# Substitutions in a helical minibinder against Tritrichomonas foetus profilin

The starting design is a 70-residue minibinder whose two helices lie against a largely helical face of its target, profilin from Tritrichomonas foetus.

Target sequence: MSWVAYLAPIEQVSAGSAIISQQGAHCGHKGDWKANQAEEVNYANIFKNPSSYAGQSLTFGGKKFMVNRALDDMVMAQAGKEGVILQKSKTVIVCAHYVEGQVAGNVSARVDLVVRQLVDNGC

Starting design: GSPSEKERMAEIKEFLNAGIRRLLDMLERAEDDPELVEKLEEKLAVLMDMEYELREMMEEEEKEEEEEEQ

Modelled complex:
């Protein structure tokens, strides 16, 4: 399975993107993806109880982002004009990092697009 | 007579999904050719965007029908 191919639409609007397993194992990435293994494991653990992260923080590349939206399958976190978006499918989590000049809503839409394609393909 | 608009949209969506699956398969086999990979990824992103727009239109119609029943 080529996980990297799924990230093509997100690459167009983001600074970095990745797919991780629901256990936090790295499956593939595009762009400047700065999350380390511990951070990716934490992203997977968020979805065990995402509502508990509302108003909390996560880290990406060692930088703190405040969670401003936490749903059953989607988390958005922000640090100024920079942000991280996580959204899970049946078997994996699609992740994106955007910076100043990129639009959070566009990135969120492209993440959702990829997740829906993964679900259609059994993932 | 002809298929309803809903049925036509579903047929177009399946055509797009078939193309997306084909491009993903081609990309899995193209790993040693970066120019081909770039071209296929561009096409994949276009098809995925079209399918997503169509999916959103279909979902919006379903939501509007739900609201009218209330």
């Amino acid at each position: 399975m080529s996980w990297v191919a799924y990230l093509a639409p997100i690459e167009q609007v983001s600074a970095g993107s990745a797919i991780i397993s629901q256990q936090g194992a790295h499956c593939g990435h595009k762009g400047d993806w700065k999350a380390n293994q511990a951070e990716e494991v934490n992203y997977a653990n968020i979805f065990k109880n995402p509502s508990s992260y509302a108003g909390q923080s996560l880290t990406f590349g060692g930088k703190k982002f405040m969670v401003n939206r936490a749903l059953d399958d989607m988390v958005m976190a922000q640090a100024g004009k920079e942000g991280v978006i996580l959204q899970k499918s049946k078997t994996v989590i699609v992740c994106a990092h955007y910076v100043e000049g990129q639009v959070a809503g566009n990135v969120s839409a492209r993440v959702d697009l990829v997740v829906r394609q993964l679900v259609d393909n059994g993932c | 007579g002809s298929p309803s608009e809903k049925e036509r949209m579903a047929e177009i969506k399946e055509f797009l999904n078939a193309g997306i699956r084909r491009l993903l398969d081609m990309l899995e086999r193209a790993e040693d050719d970066p120019e081909l990979v770039e071209k296929l990824e561009e096409k994949l992103a276009v098809l995925m965007d079209m399918e997503y727009e169509l999916r959103e239109m279909m979902e919006e119609e379903e939501k509007e029908e739900e609201e009218e029943e209330q």

Binder helix 1 sits near profilin's N-terminus, while helix 2 runs from the target's A5 and P9 to its L113, R116 and D120. Every structure here is a model, and every effect on binding is computed rather than measured. Each design is built from the running best and compared with it.

## The edges of the binding face

The first design combines E28Q and L44K. Binder E28 hydrogen-bonds to the backbone of target M1, and L44 rests against target A5. The pair comes out far behind in the prediction, with no dependable binding pose. A charged lysine probably suits the nonpolar spot by A5 poorly, but the lost charge at 28 could also matter.

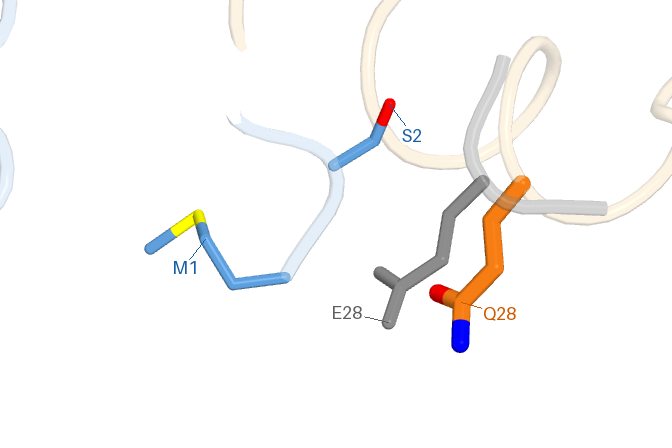
E28Q near target M1 and S2, laid onto the earlier pose, with the old side chain gray, the new one orange and target residues blue. Throughout, dashed lines are the polar contacts of just the one model drawn; the text counts only contacts that most of the models share.

Next come L24F and E59D, replacing a leucine against target Y6 and a glutamate that forms a salt bridge with target R116. The prediction is about level with the running best. F24 reaches target M1, A5 and Y6, but the shorter D59 only grazes R116. Binder I20 and L27 also lose their contacts with target Q117 and A5, so gains and losses may cancel.

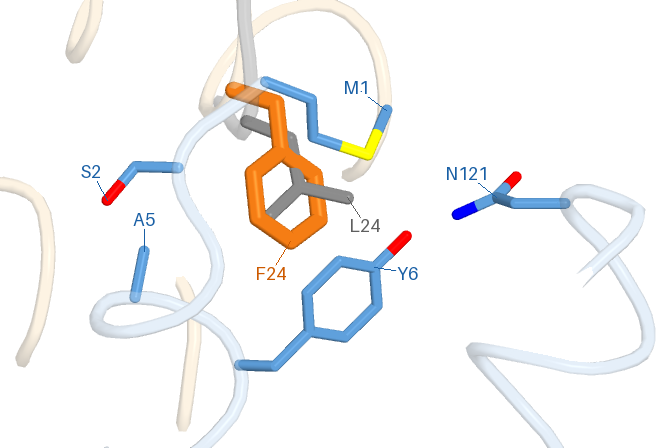
L24F beside target M1, S2, A5, Y6 and N121.

E56K reverses the charge of a helix 2 residue that has no lasting contact with profilin. This design comes out far ahead in the prediction and becomes the running best. K56 makes no steady contact either, and binder M48 trades target V114 for Y6, which hardly explains so large a change. One possibility is that lysine eases repulsion within this very acidic binder.

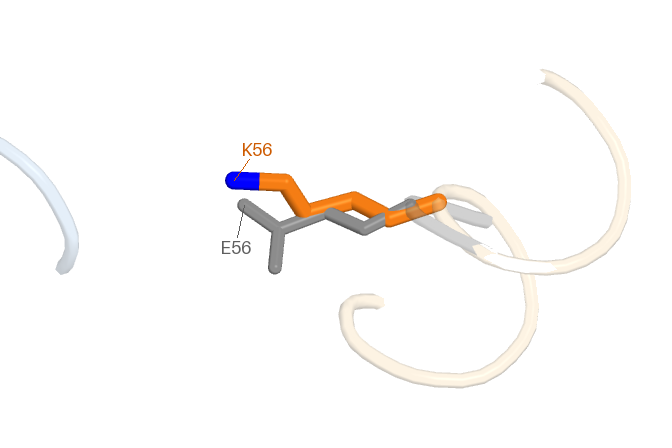
E56K, with no target residue close enough to draw.

E59Y puts an aromatic ring in place of the glutamate paired with target R116. It falls behind in the prediction. The binder takes a different pose, with Y59 against target D72. Since the design with D59 stays level with little R116 contact, the lost salt bridge may not be the whole cause; the ring's bulk or the missing negative charge could contribute.

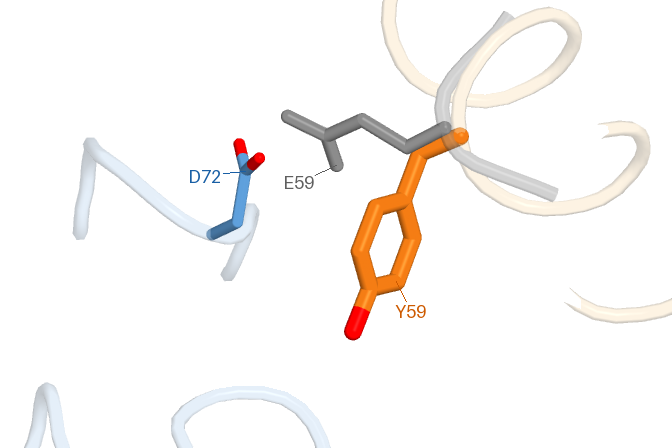
E59Y near target D72, with the old binder laid onto the new pose.

## Across the target's two helices

E41Y alters a glutamate that lies against target A8 and bridges to K30, while sitting near the like-charged E11. In the prediction, the design ends up far behind, and the model cannot place it reliably. Any relief from repulsion by E11 seems outweighed by losing the K30 pairing or by having to accommodate a large ring.

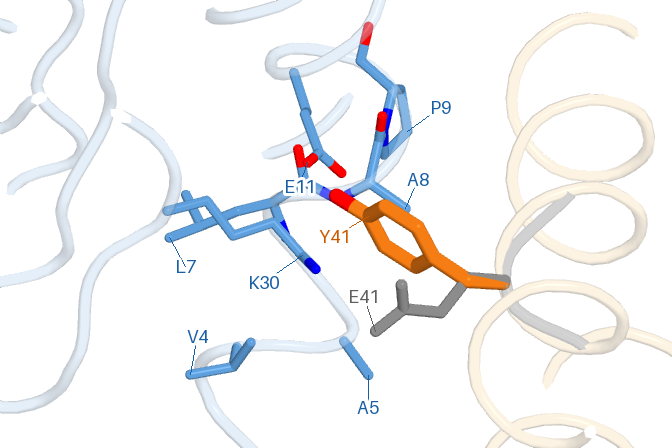
E41Y among target V4, A5, L7, A8, P9, E11 and K30, laid onto the earlier pose.

The following design carries E28T and M48K. E28 supplies the hydrogen bond to target M1, and M48 nestles among target Y6, P9, L113 and Q117. Together the substitutions come out far behind in the prediction, leaving the pose uncertain. Burying a charge in that mostly nonpolar pocket is a likely cost, although threonine may also be too short to reach M1.

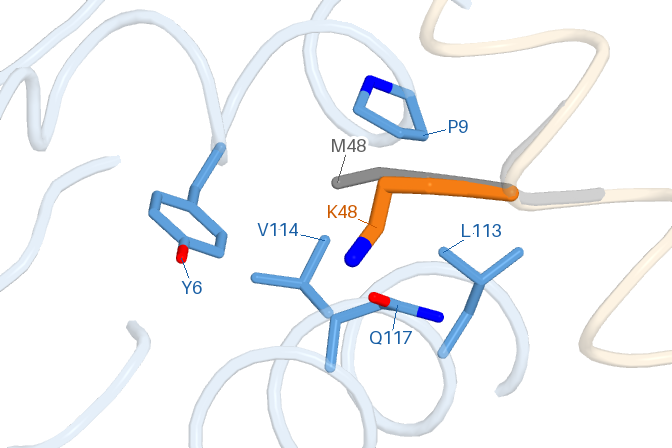
M48K among target Y6, P9, L113, V114 and Q117, laid onto the earlier pose.

N17K and L27Q both lie on helix 1, where N17 only brushes target Q117 and L27 contacts target A5. The prediction puts this design far behind. In its altered pose, K17 lies against the like-charged target R116 and Q27 has no stable partner. Charge repulsion, the loss of a nonpolar contact, or both could be responsible.

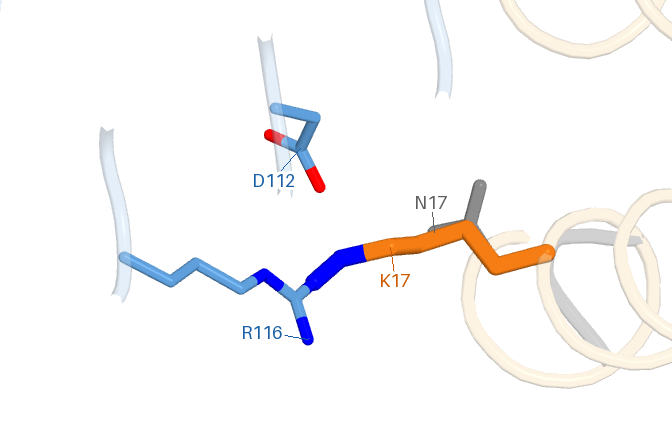
N17K near target D112 and R116, with the old binder laid onto the new pose.

E51A and R55T shorten two side chains of helix 2. E51 hydrogen-bonds to target Q117 near the like-charged D120, while R55 bridges to D120 and leans on the like-charged R116. The design comes out roughly even in the prediction. A51 and T55 scarcely reach the target, but binder K13 now pairs with D120 and N17 hydrogen-bonds to Q117, while M48 shifts from target Y6 to V114. Helix 1 appears to take over the polar contacts, and the old residues' repulsions may have offset part of their value.

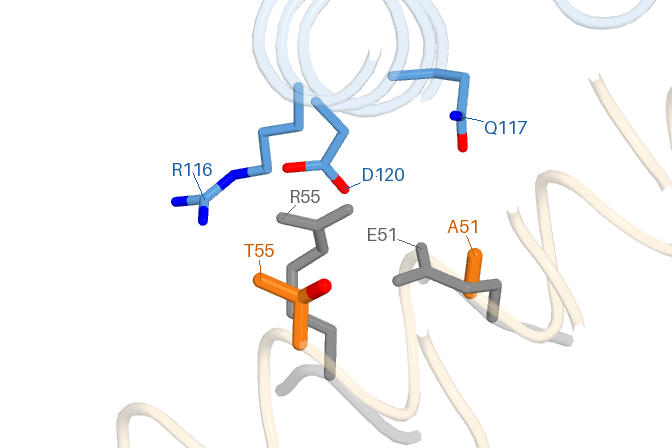
R55T and E51A beside target R116, Q117 and D120.

Y52F removes just a hydroxyl from a tyrosine that hydrogen-bonds to target D112 and lies against D112, L113 and R116. It lands far behind in the prediction, without a trustworthy pose. Because the ring remains, the hydrogen bond is probably what matters: phenylalanine offers the D112 carboxylate no donor.

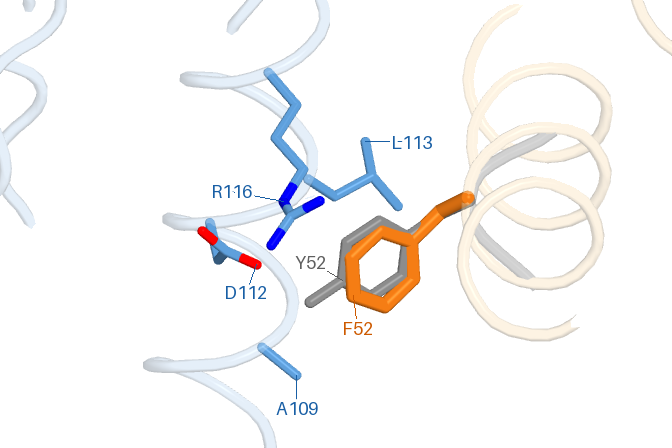
Y52F beside target A109, D112, L113 and R116, laid onto the earlier pose.

L44I swaps the leucine against target A5 for its isomer. The predicted result is far behind the running best, and no convincing pose emerges. Isoleucine is similarly nonpolar but branches next to the backbone. Along with the earlier design containing L44K, this suggests that the site needs leucine's shape as well as its hydrophobicity.

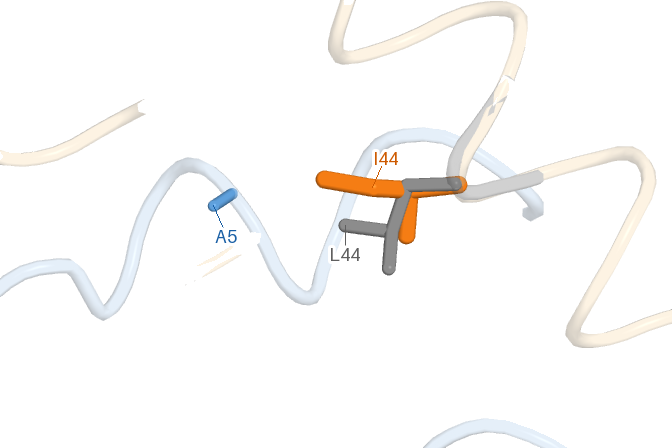
L44I next to target A5.

Another design joins E28L with D49Q. E28 bonds to the backbone of target M1, whereas D49, which initially bridges to target R110, only skims R110 and L113 in the running best. This combination comes out far behind in the prediction, with its placement unresolved. Leucine's side chain cannot hydrogen-bond, and glutamine has no charge to attract R110. Every design that replaces E28 fares poorly, but each has a second substitution, so the role of E28 is never isolated.

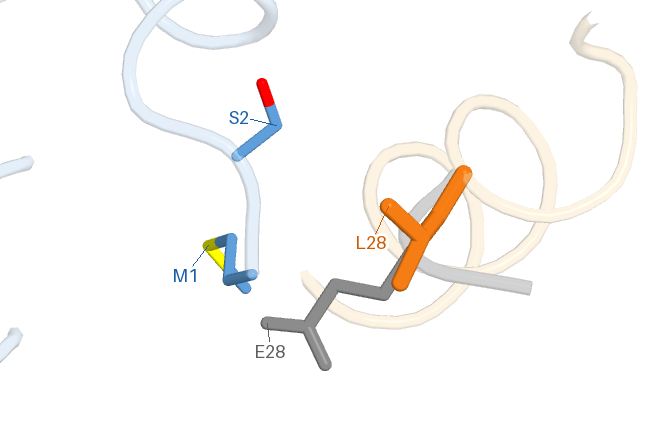
E28L near target M1 and S2.

L27I and D49E change the leucine on target A5 and that same aspartate, loosely touching target R110 and L113. The design moves ahead in the prediction and is the new running best. I27 keeps the A5 contact, E49 lies along R110 and forms a salt bridge with it, and binder M48 exchanges target Y6 for V114. Glutamate's extra methylene plausibly brings the charge within reach, although I27 may share the credit.

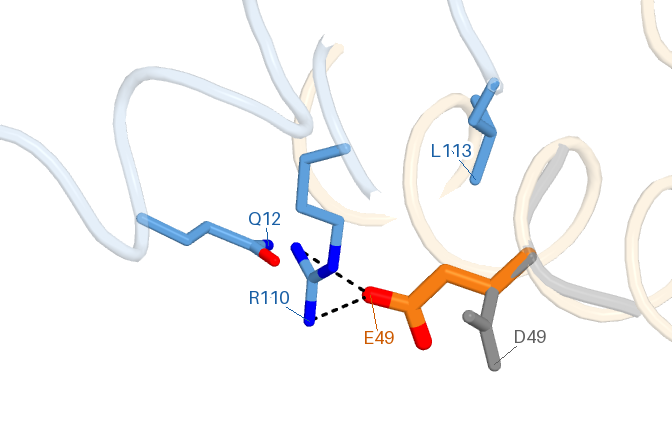
D49E beside target Q12, R110 and L113.

A45V enlarges a small side chain facing target A8 and P9. It comes out ahead in the prediction and is carried forward. V45 retains those contacts and adds target Q12, while binder I20 regains target Q117 and M48 returns from V114 to Y6. Valine probably fills space that alanine leaves open along profilin's first helix.

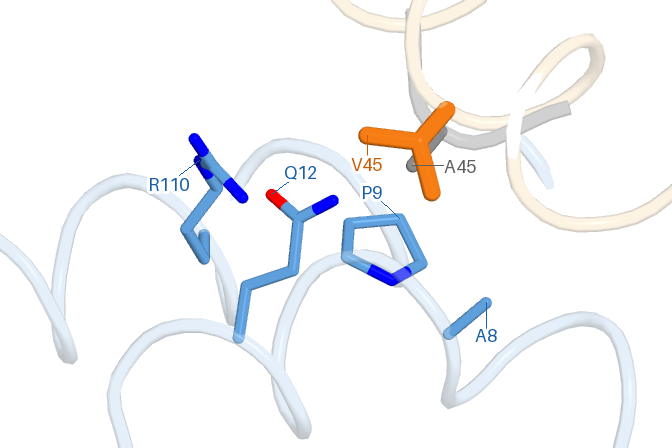
A45V beside target A8, P9, Q12 and R110.

## Other positions along the binder helices

K39R exchanges one positive side chain for another at a helix 2 position with no regular target contact. The prediction is essentially unchanged, and the running best stays. R39 also finds no partner on profilin, as might be expected of a conservative change outside the interface.

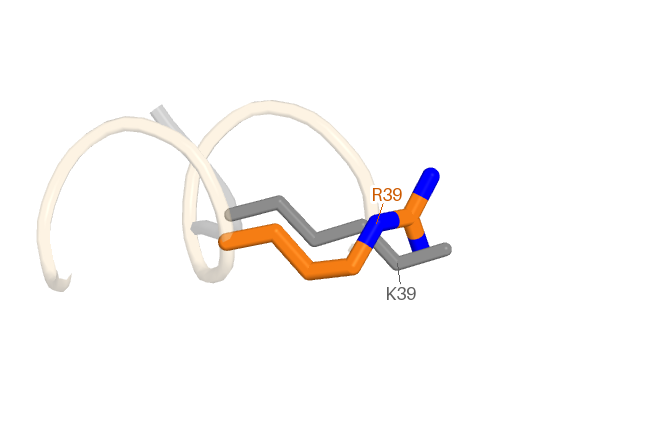
K39R, with no target residue near enough to show.

D25R and M57Q change one residue on each helix, neither in steady contact with the target. This design comes out neither ahead nor behind in the prediction. The new side chains also stay clear of profilin. D25R reverses a charge just as E56K does, which suggests that adding positive charge does not help everywhere.

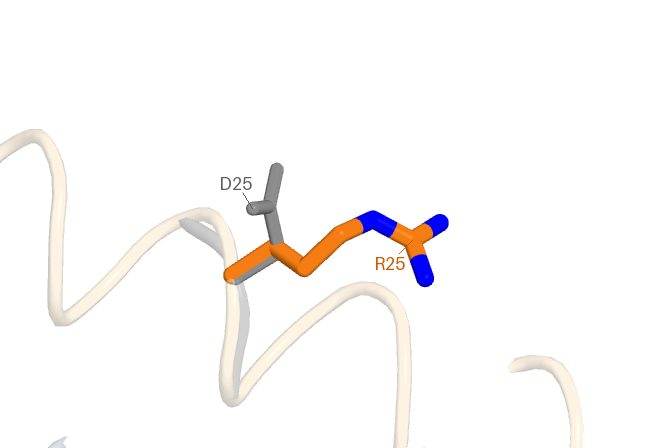
D25R, with no target residue within drawing range.

L54P replaces a helix 2 leucine that makes no sustained contact with profilin. The design comes out behind in the prediction. P54 does not engage the target either, though binder K56 gains a salt bridge with target D112. Proline lacks the backbone hydrogen that a helix relies on, so it probably distorts the stretch carrying binder Y52 and R55.

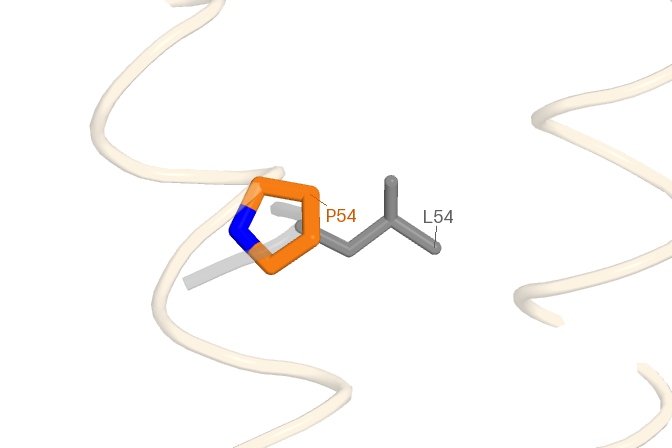
L54P, with no target residue close enough to appear.

## What this face of profilin wants

The best design overall carries L27I, A45V, D49E and E56K. It comes out far ahead of the start in the prediction, with a confidently modelled interface.

Final design: GSPSEKERMAEIKEFLNAGIRRLLDMIERAEDDPELVEKLEEKLVVLMEMEYELRKMMEEEEKEEEEEEQ

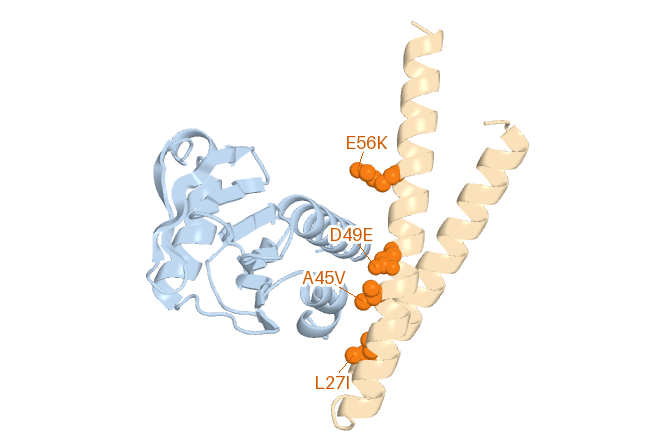
The whole final complex, with profilin pale blue, the binder pale orange and side chains that differ from the start as orange spheres.

The predictions favor a well-fitted nonpolar patch over the target's first helix: leucine at binder position 44 against A5, valine at 45 against A8, P9 and Q12, and methionine at 48 reaching from P9 to L113. Nonpolar residues at 24 and 27 complete the patch.

Around it, they favor tyrosine at binder position 52 for target D112, and glutamates at 41 for K30 and at 49 for R110. Keeping E28 for the target's M1 backbone is prudent, though the evidence for 28, 48 and 49 comes only from paired substitutions. Lysine at 56 is strongly favored for reasons the contacts leave unclear, while 25, 39, 51, 55 and 57 appear tolerant of the changes tried.

The predictions argue against charged or polar residues in the nonpolar patch, isoleucine at 44, tyrosine at 41 or 59, loss of the hydroxyl at 52, and proline within helix 2.